The target is an Hpt (histidine phosphotransfer) domain-containing protein from Spirochaetota, possibly a single domain of it. Its binding site is mostly helical, mixing leucines with charged and polar side chains. The binder is a 78-residue minibinder.

Target sequence: MMLQFWTMNNPAYPFIENLDEVLERLGGNKALLMKLLGKFGTAYRESGAELIRLLREGQREEAYRLVHSIKGVSSNLGIGALYRSAIELEQKMKSGAYDPLLPETVAFCAELDVTLKYL

Starting binder: MTLKEELEEIFAEKIEAAKKSKTPKEAYFVLFDFEDLFFKILKKSGLSKKERKEVVDAFFEFYDAFEELIEKIEKKER

A model of the two together, with the target as the first chain:
């Protein structure tokens, strides 16, 4: 169970860009936002390590699907730094670059780690 | 048919798809697919305050049902 970080006007999620816009889109429903973020954390907690494993094992389709999935969720939740790193990595994958040591791979995993620290 | 009723129909389809999942990971793919649709609807212009509440309420109900399902899948893997 995730500890409650919400206080009145105190940001609990500094990694979310435009938090007010995300909340407005949700009709002001903070409880739903917390559920969405909690499931993100649960679903992707090990995904940095999984991505590296998939790339080392040559499982390109699975690696691409994982990055693409995280890109979509981060876009919807306003996790901008992770979203931008996912775009850059996805572009490299589309060009045929599937490499655990690629700078875009390293940057994506780092941004994912940053986001997960708060979840 | 109301927007909420339409979403509840899609809700049933997504719950059935999640039930076919063999791992928590596959079930989360179903959740995030529906979440993406939910955000696409919320981004539409012209959504009234009432309609926005209906969309949010419907997805909240889906999320509660999904939490029960994923808990069962996770216990099965222990």
């Amino acid at each position: 169970m995730m500890l409650q970080f919400w206080t009145m006007n105190n940001p609990a999620y500094p990694f979310i860009e435009n938090l007010d816009e995300v909340l407005e889109r949700l009709g002001g429903n903070k409880a739903l936002l917390m559920k969405l973020l909690g499931k993100f954390g649960t679903a992707y907690r090990e995904s940095g390590a999984e991505l590296i494993r998939l790339l080392r094992e040559g499982q390109r389709e699975e690696a691409y699907r994982l990055v693409h999935s995280i890109k979509g969720v981060s876009s919807n939740l306003g996790i901008g730094a992770l979203y931008r790193s996912a775009i850059e990595l996805e572009q490299k994958m589309k060009s045929g670059a599937y490499d655990p040591l690629l700078p875009e791979t390293v940057a994506f995993c780092a941004e994912l780690d940053v986001t997960l620290k708060y979840l | 048919m109301t927007l909420k009723e339409e979403l509840e129909e899609i809700f049933a389809e997504k719950i059935e798809a999640a039930k076919k999942s063999k791992t928590p990971k596959e079930a989360y793919f179903v959740l995030f697919d529906f979440e993406d649709l939910f955000f696409k609807i919320l981004k539409k212009s012209g959504l009234s305050k009432k309609e926005r509440k209906e969309v949010v309420d419907a997805f909240f109900e889906f999320y509660d049902a999904f939490e029960e399902l994923i808990e069962k899948i996770e216990k099965k893997e222990r």

All structures here are modelled, so read every effect on binding as a prediction. Each step is compared with the parent sequence, the best design so far. Residues are the binder's unless marked as the target's.

## Step 1

Are p.Leu31Trp, p.Arg52Tyr and p.Val56Leu together an upgrade?

Result: No, more of a predicted sidegrade, and the parent stays. Trp31 lies against target Lys39 as leucine does. Tyr52 adds hydrogen bonds to the target backbone, but Leu56 makes only glancing contact and salt bridges to target Lys35 disappear. Gains and losses may cancel.

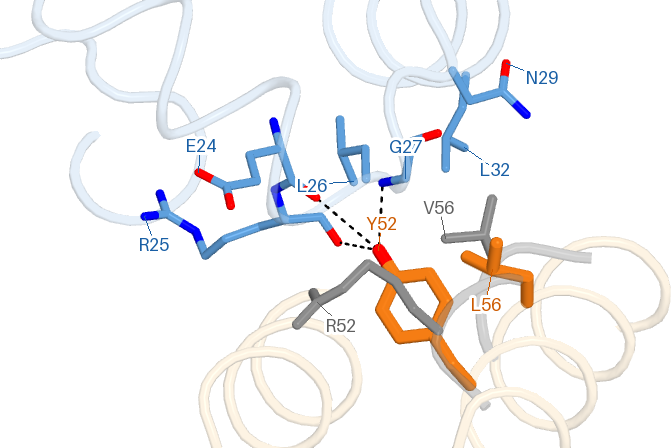
Replacements p.Arg52Tyr and p.Val56Leu near target Glu24 to Gly27, with old side chains gray, new ones orange and target residues blue. These views use one predicted model apiece and draw its polar contacts as dashes; only those that persist from model to model count as bonds in the text.

## Step 2

Is there any binding penalty from p.Glu67Gln with p.Glu74Asp?

Result: Yes, a predicted penalty. In helix 3, Glu67 pairs with target Lys35 and Lys39, whereas neutral Gln67 only grazes the latter. Asp74 loses a faint contact with target Thr42. The missing salt bridges are the likelier cause.

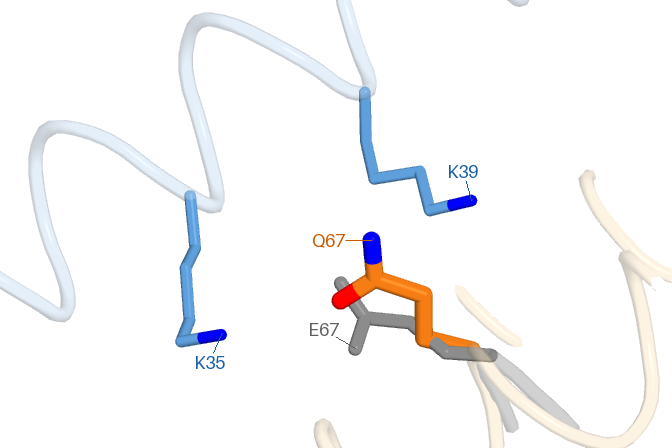
Replacement p.Glu67Gln beside target Lys35 and Lys39.

## Step 3

Would p.Leu42Tyr, p.Lys43Arg and p.Asp64Tyr strengthen the binder's grip?

Result: No, the modelled grip weakens. Tyr42 trades packing on target Leu26 for contacts with target Glu24 and Arg25. Arg43 puts positive charge near that arginine, and Tyr64 gives up a salt bridge to target Lys35. The blame cannot be apportioned.

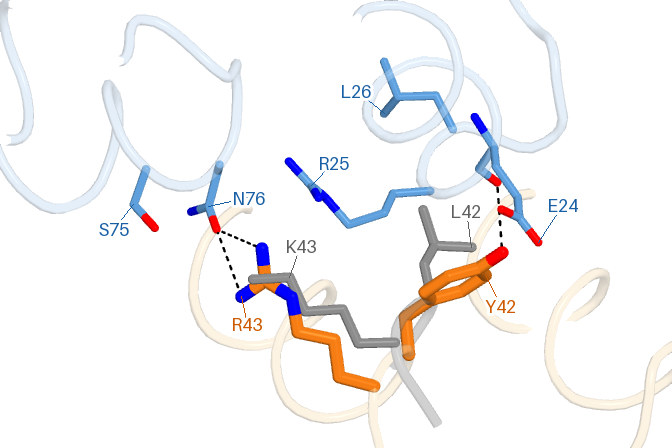
Replacements p.Lys43Arg and p.Leu42Tyr near target Glu24, Arg25, Leu26 and Asn76.

## Step 4

Is the variant with p.Phe39Thr, p.Arg52Lys and p.Phe60Trp an upgrade or a downgrade?

Result: Neither; the prediction is a sideways move, and the parent stays. Thr39 abandons phenylalanine's contacts with target Leu26, Leu36, Asn76 and Leu77, resting on target Arg25 instead. Lys52 loses hold, while Trp60 keeps the same neighbours. A new hydrogen bond from Glu35 to target Asn76 may partly compensate.

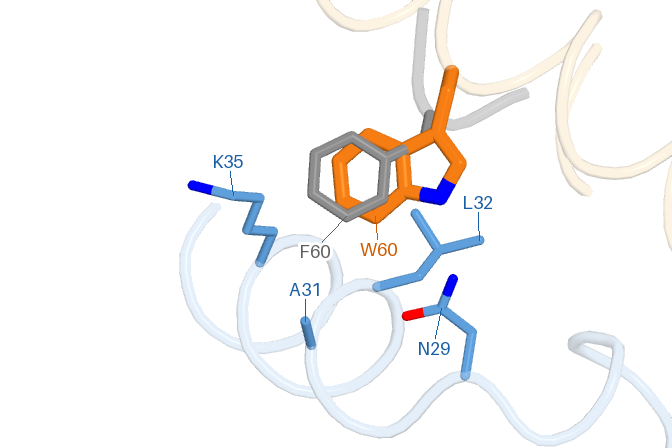
Replacement p.Phe60Trp among target Asn29, Ala31, Leu32 and Lys35.

## Step 5

Do p.Glu26Gln, p.Leu42Ile and p.Phe59Tyr favour binding or disfavour it?

Result: They are predicted to disfavour it. Position 26 stays clear of the target, Ile42 adds contact with target Arg25, and Tyr59 still meets target Leu32 and Leu36. The contacts give no clear explanation, though a hydroxyl may suit those oily neighbours poorly.

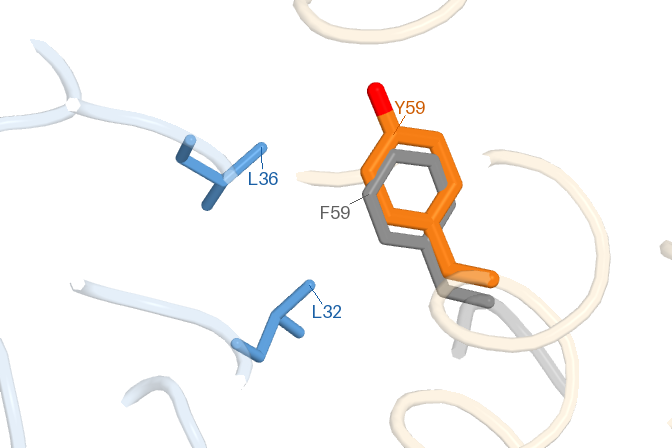
Replacement p.Phe59Tyr beside target Leu32 and Leu36.

## Step 6

Is p.Phe29Leu an upgrade?

Result: No, a sidegrade in the model, so it is not kept. In helix 2, Phe29 rests on target Arg65 and Ser69, while the smaller leucine holds neither. That ring apparently contributes little here.

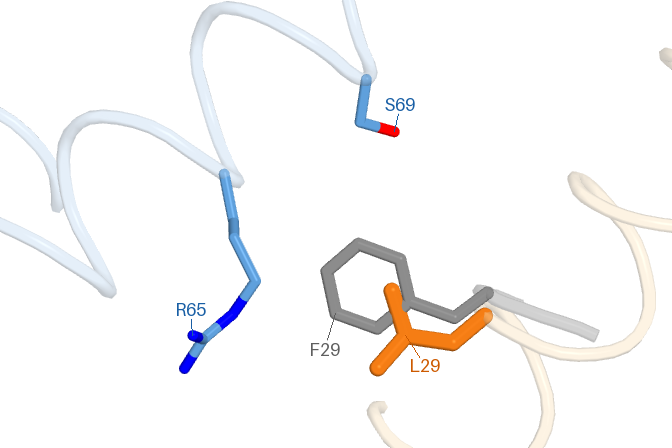
Replacement p.Phe29Leu near target Arg65 and Ser69.

## Step 7

Does p.Tyr63Phe carry any binding penalty?

Result: None; it brings a predicted bonus and joins the parent sequence. The helix 3 ring still lies against target Lys35, Leu36 and Lys39, losing only its hydrogen bond to the target backbone. Perhaps that bond does not repay the cost of taking a hydroxyl out of water.

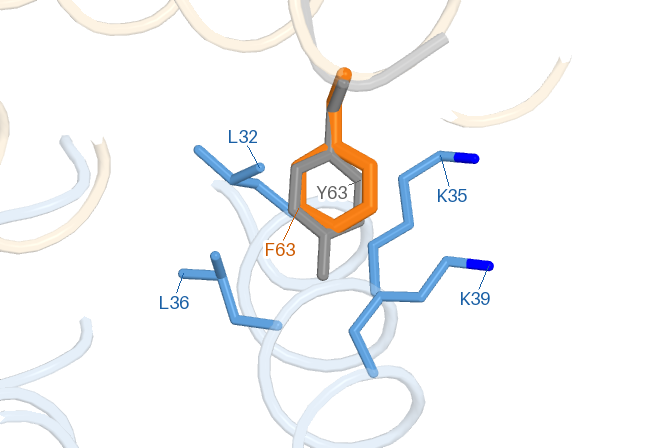
Replacement p.Tyr63Phe among target Leu32, Lys35, Leu36 and Lys39.

## Step 8

Would p.Phe29Tyr with p.Phe60Asp tighten the grip?

Result: Yes, predicted binding strengthens, and both are carried forward. Tyr29 settles onto target Arg65 and Ser69, which Phe29 only brushes in this parent. Asp60 gives up some packing but keeps target Leu32 and pairs with target Lys35, which Glu67 releases. Either replacement could be responsible.

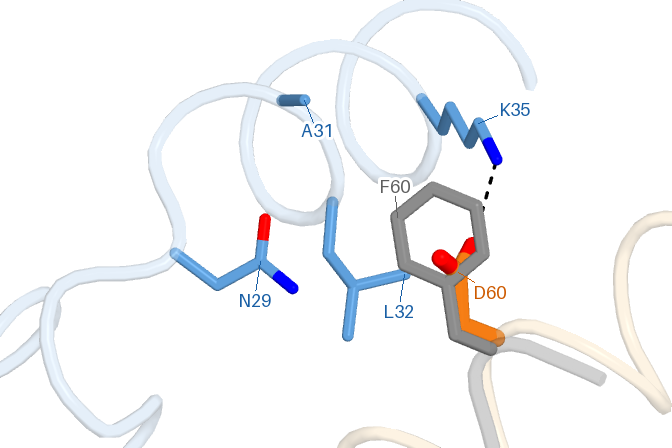
Replacement p.Phe60Asp near target Asn29, Ala31, Leu32 and Lys35.

## Step 9

For binding, do p.Leu42Lys, p.Lys43Gln and p.Asp60Glu make an upgrade or a downgrade?

Result: A large predicted downgrade. Lys42 brings like charge close to target Arg25, Gln43 lets go of target Arg25 and Asn76, and the longer Glu60 misses the salt bridge to target Lys35. The whole binder shifts, so the damage may be shared.

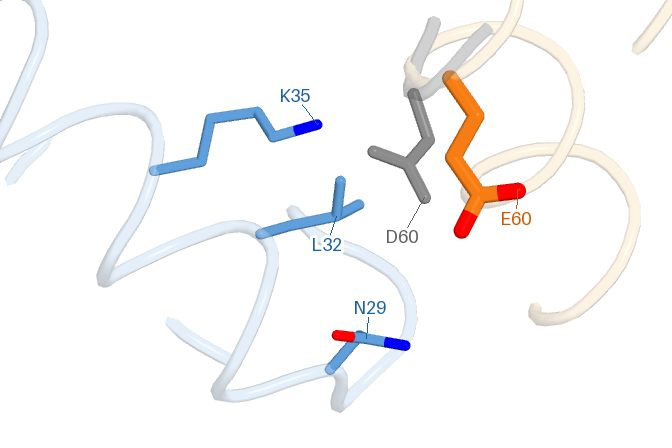
Replacement p.Asp60Glu near target Asn29, Leu32 and Lys35.

## Step 10

Is binding favoured or disfavoured by p.Val56Asn with p.Asp60Leu?

Result: Disfavoured, by prediction. Asn56 hydrogen-bonds to the backbone of target Arg25, but Arg52 loses its own bond there. Leu60 still touches target Leu32 but cannot pair with target Lys35. Losing that pairing may matter, although Glu67 takes it up again.

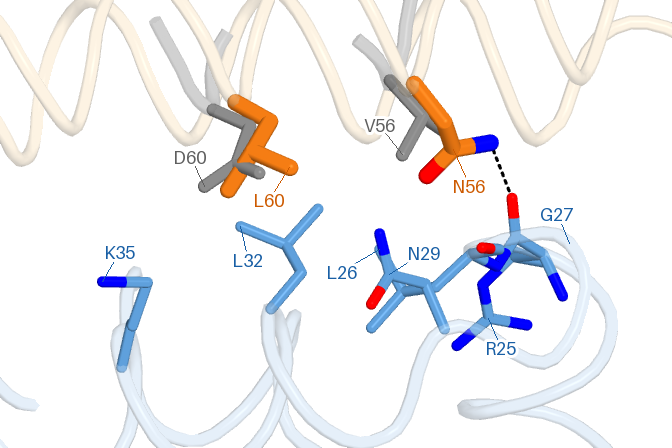
Replacements p.Val56Asn and p.Asp60Leu near target Arg25, Leu26, Leu32 and Lys35.

## Step 11

Is p.Asp36Glu an upgrade?

Result: No, a predicted downgrade. In helix 2, Asp36 hydrogen-bonds to target Asn76, which glutamate scarcely reaches. With charge unchanged, the extra methylene probably spoils the geometry.

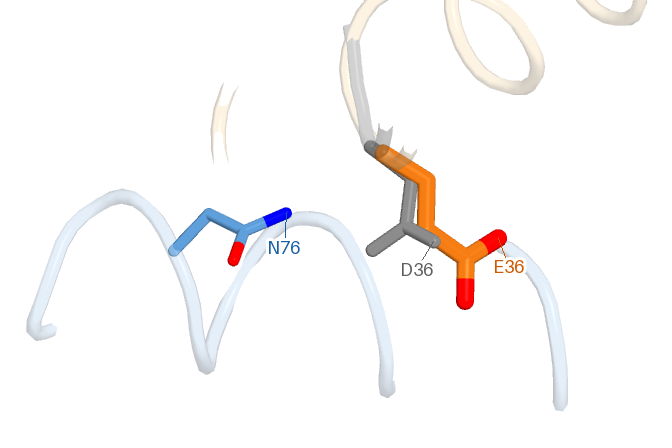
Replacement p.Asp36Glu beside target Asn76.

## Step 12

Does binding pay any penalty for p.Lys43Arg alone?

Result: None is predicted, and no bonus either, so the parent stays. Arginine retains lysine's hydrogen bond to target Asn76 and its packing on target Arg25, despite the nearby like charge. This replacement alone is therefore unlikely to explain step 3.

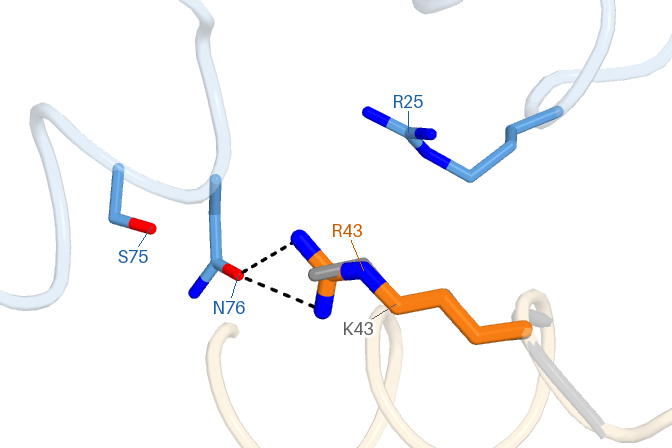
Replacement p.Lys43Arg near target Arg25, Ser75 and Asn76.

## Step 13

Would p.Glu67Asn strengthen the hold on the target?

Result: No, predicted binding stays roughly where it is, and Glu67 remains. A hydrogen bond to target Lys39 replaces the salt bridge. Set beside Gln67 in step 2, this suggests that a steady polar contact matters more than charge itself.

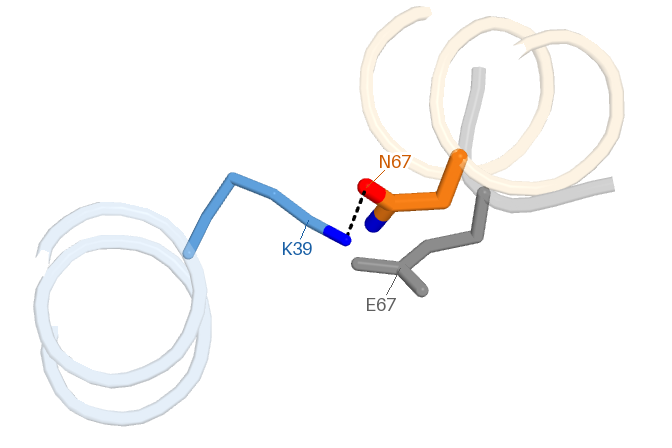
Replacement p.Glu67Asn beside target Lys39.

## Step 14

Is the variant with p.Lys4Leu, p.Leu47Ile and p.Glu67Asp an upgrade or a downgrade?

Result: A large predicted upgrade, and all three enter the parent sequence. Positions 4, in helix 1, and 47, in a loop, make no lasting target contact before or after. Asp67 keeps the salt bridge to target Lys39 with a shorter, less flexible side chain, and Tyr29 gains target Leu66. These modest changes do not explain so large a gain.

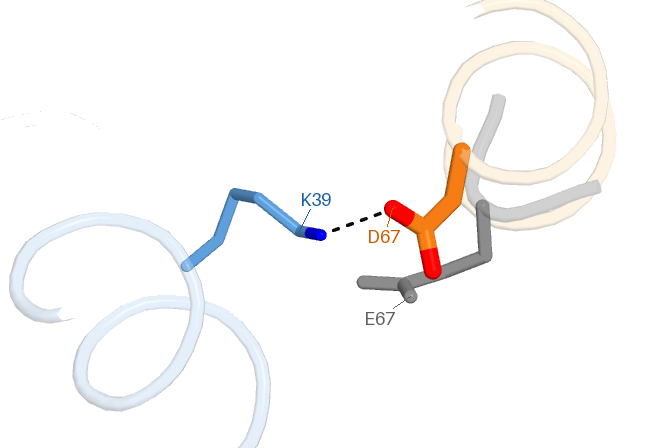
Replacement p.Glu67Asp beside target Lys39.

## Step 15

Do p.Glu35Lys and p.Arg52Leu favour binding or disfavour it?

Result: They strongly disfavour it in the model. Lys35 loses glutamate's packing on target Leu36 and adds positive charge to a binder facing several lysines. Leu52 cannot make arginine's hydrogen bond to the backbone of target Arg25, and Asp36 loses target Asn76. Since step 4 tolerates losing the Arg52 contacts, the charge reversal is a plausible but unproven cause.

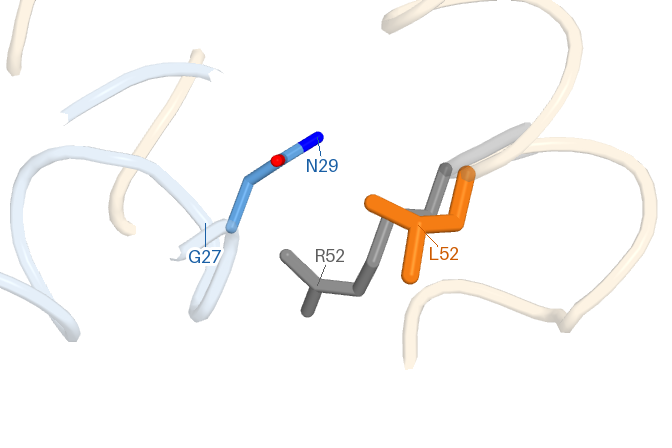
Replacement p.Arg52Leu near target Gly27 and Asn29, with the old binder laid onto the new pose.

## Step 16

Are p.Asp36Ser and p.Lys43Glu together an upgrade?

Result: No, a predicted sidegrade, so neither is kept. Short Ser36 preserves the hydrogen bond to target Asn76. Glu43 gives up its own bond to that residue for a salt bridge with target Arg25, apparently an even trade.

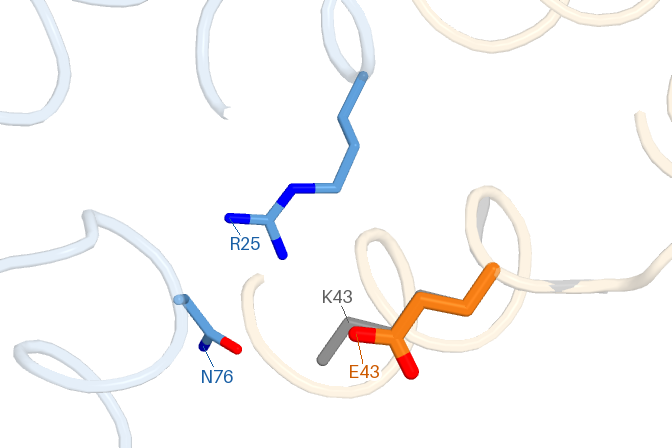
Replacement p.Lys43Glu near target Arg25 and Asn76.

## What the target wants

The best design is the step 14 sequence, with a confidently modelled interface and far better predicted binding than the start. It carries p.Lys4Leu, p.Phe29Tyr, p.Leu47Ile, p.Phe60Asp, p.Tyr63Phe and p.Glu67Asp.

Final binder: MTLLEELEEIFAEKIEAAKKSKTPKEAYYVLFDFEDLFFKILKKSGISKKERKEVVDAFDEFFDAFDELIEKIEKKER

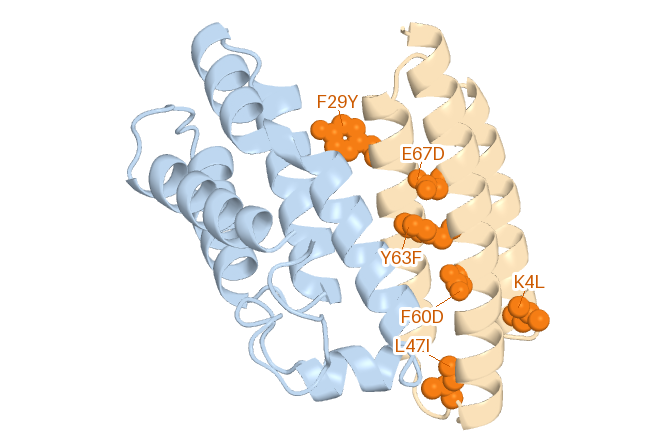
The final complex, with the target pale blue, the binder pale orange and side chains that differ from the start as orange spheres.

The predictions favour nonpolar rings in helices 2 and 3. Phe32 covers target Tyr44 and Val73, while Phe39, Phe59 and Phe63 gather around target Leu36. Position 32 goes untested and position 39 tolerates threonine in one combination, but at 63 phenylalanine beats tyrosine on its own.

Around those rings, the favoured design places aspartates at 60, 64 and 67 against target Lys35 and Lys39, and Tyr29 against target Arg65 and Ser69. Position 36 appears to need a short hydrogen-bonding side chain for target Asn76, while position 43 accepts either charge.

The predictions argue against lengthening Asp36. More tentatively, because these changes come in combinations, they discourage glutamate or leucine at 60, a hydroxyl at 59, glutamine at 67, and new positive charge at 35 or 42.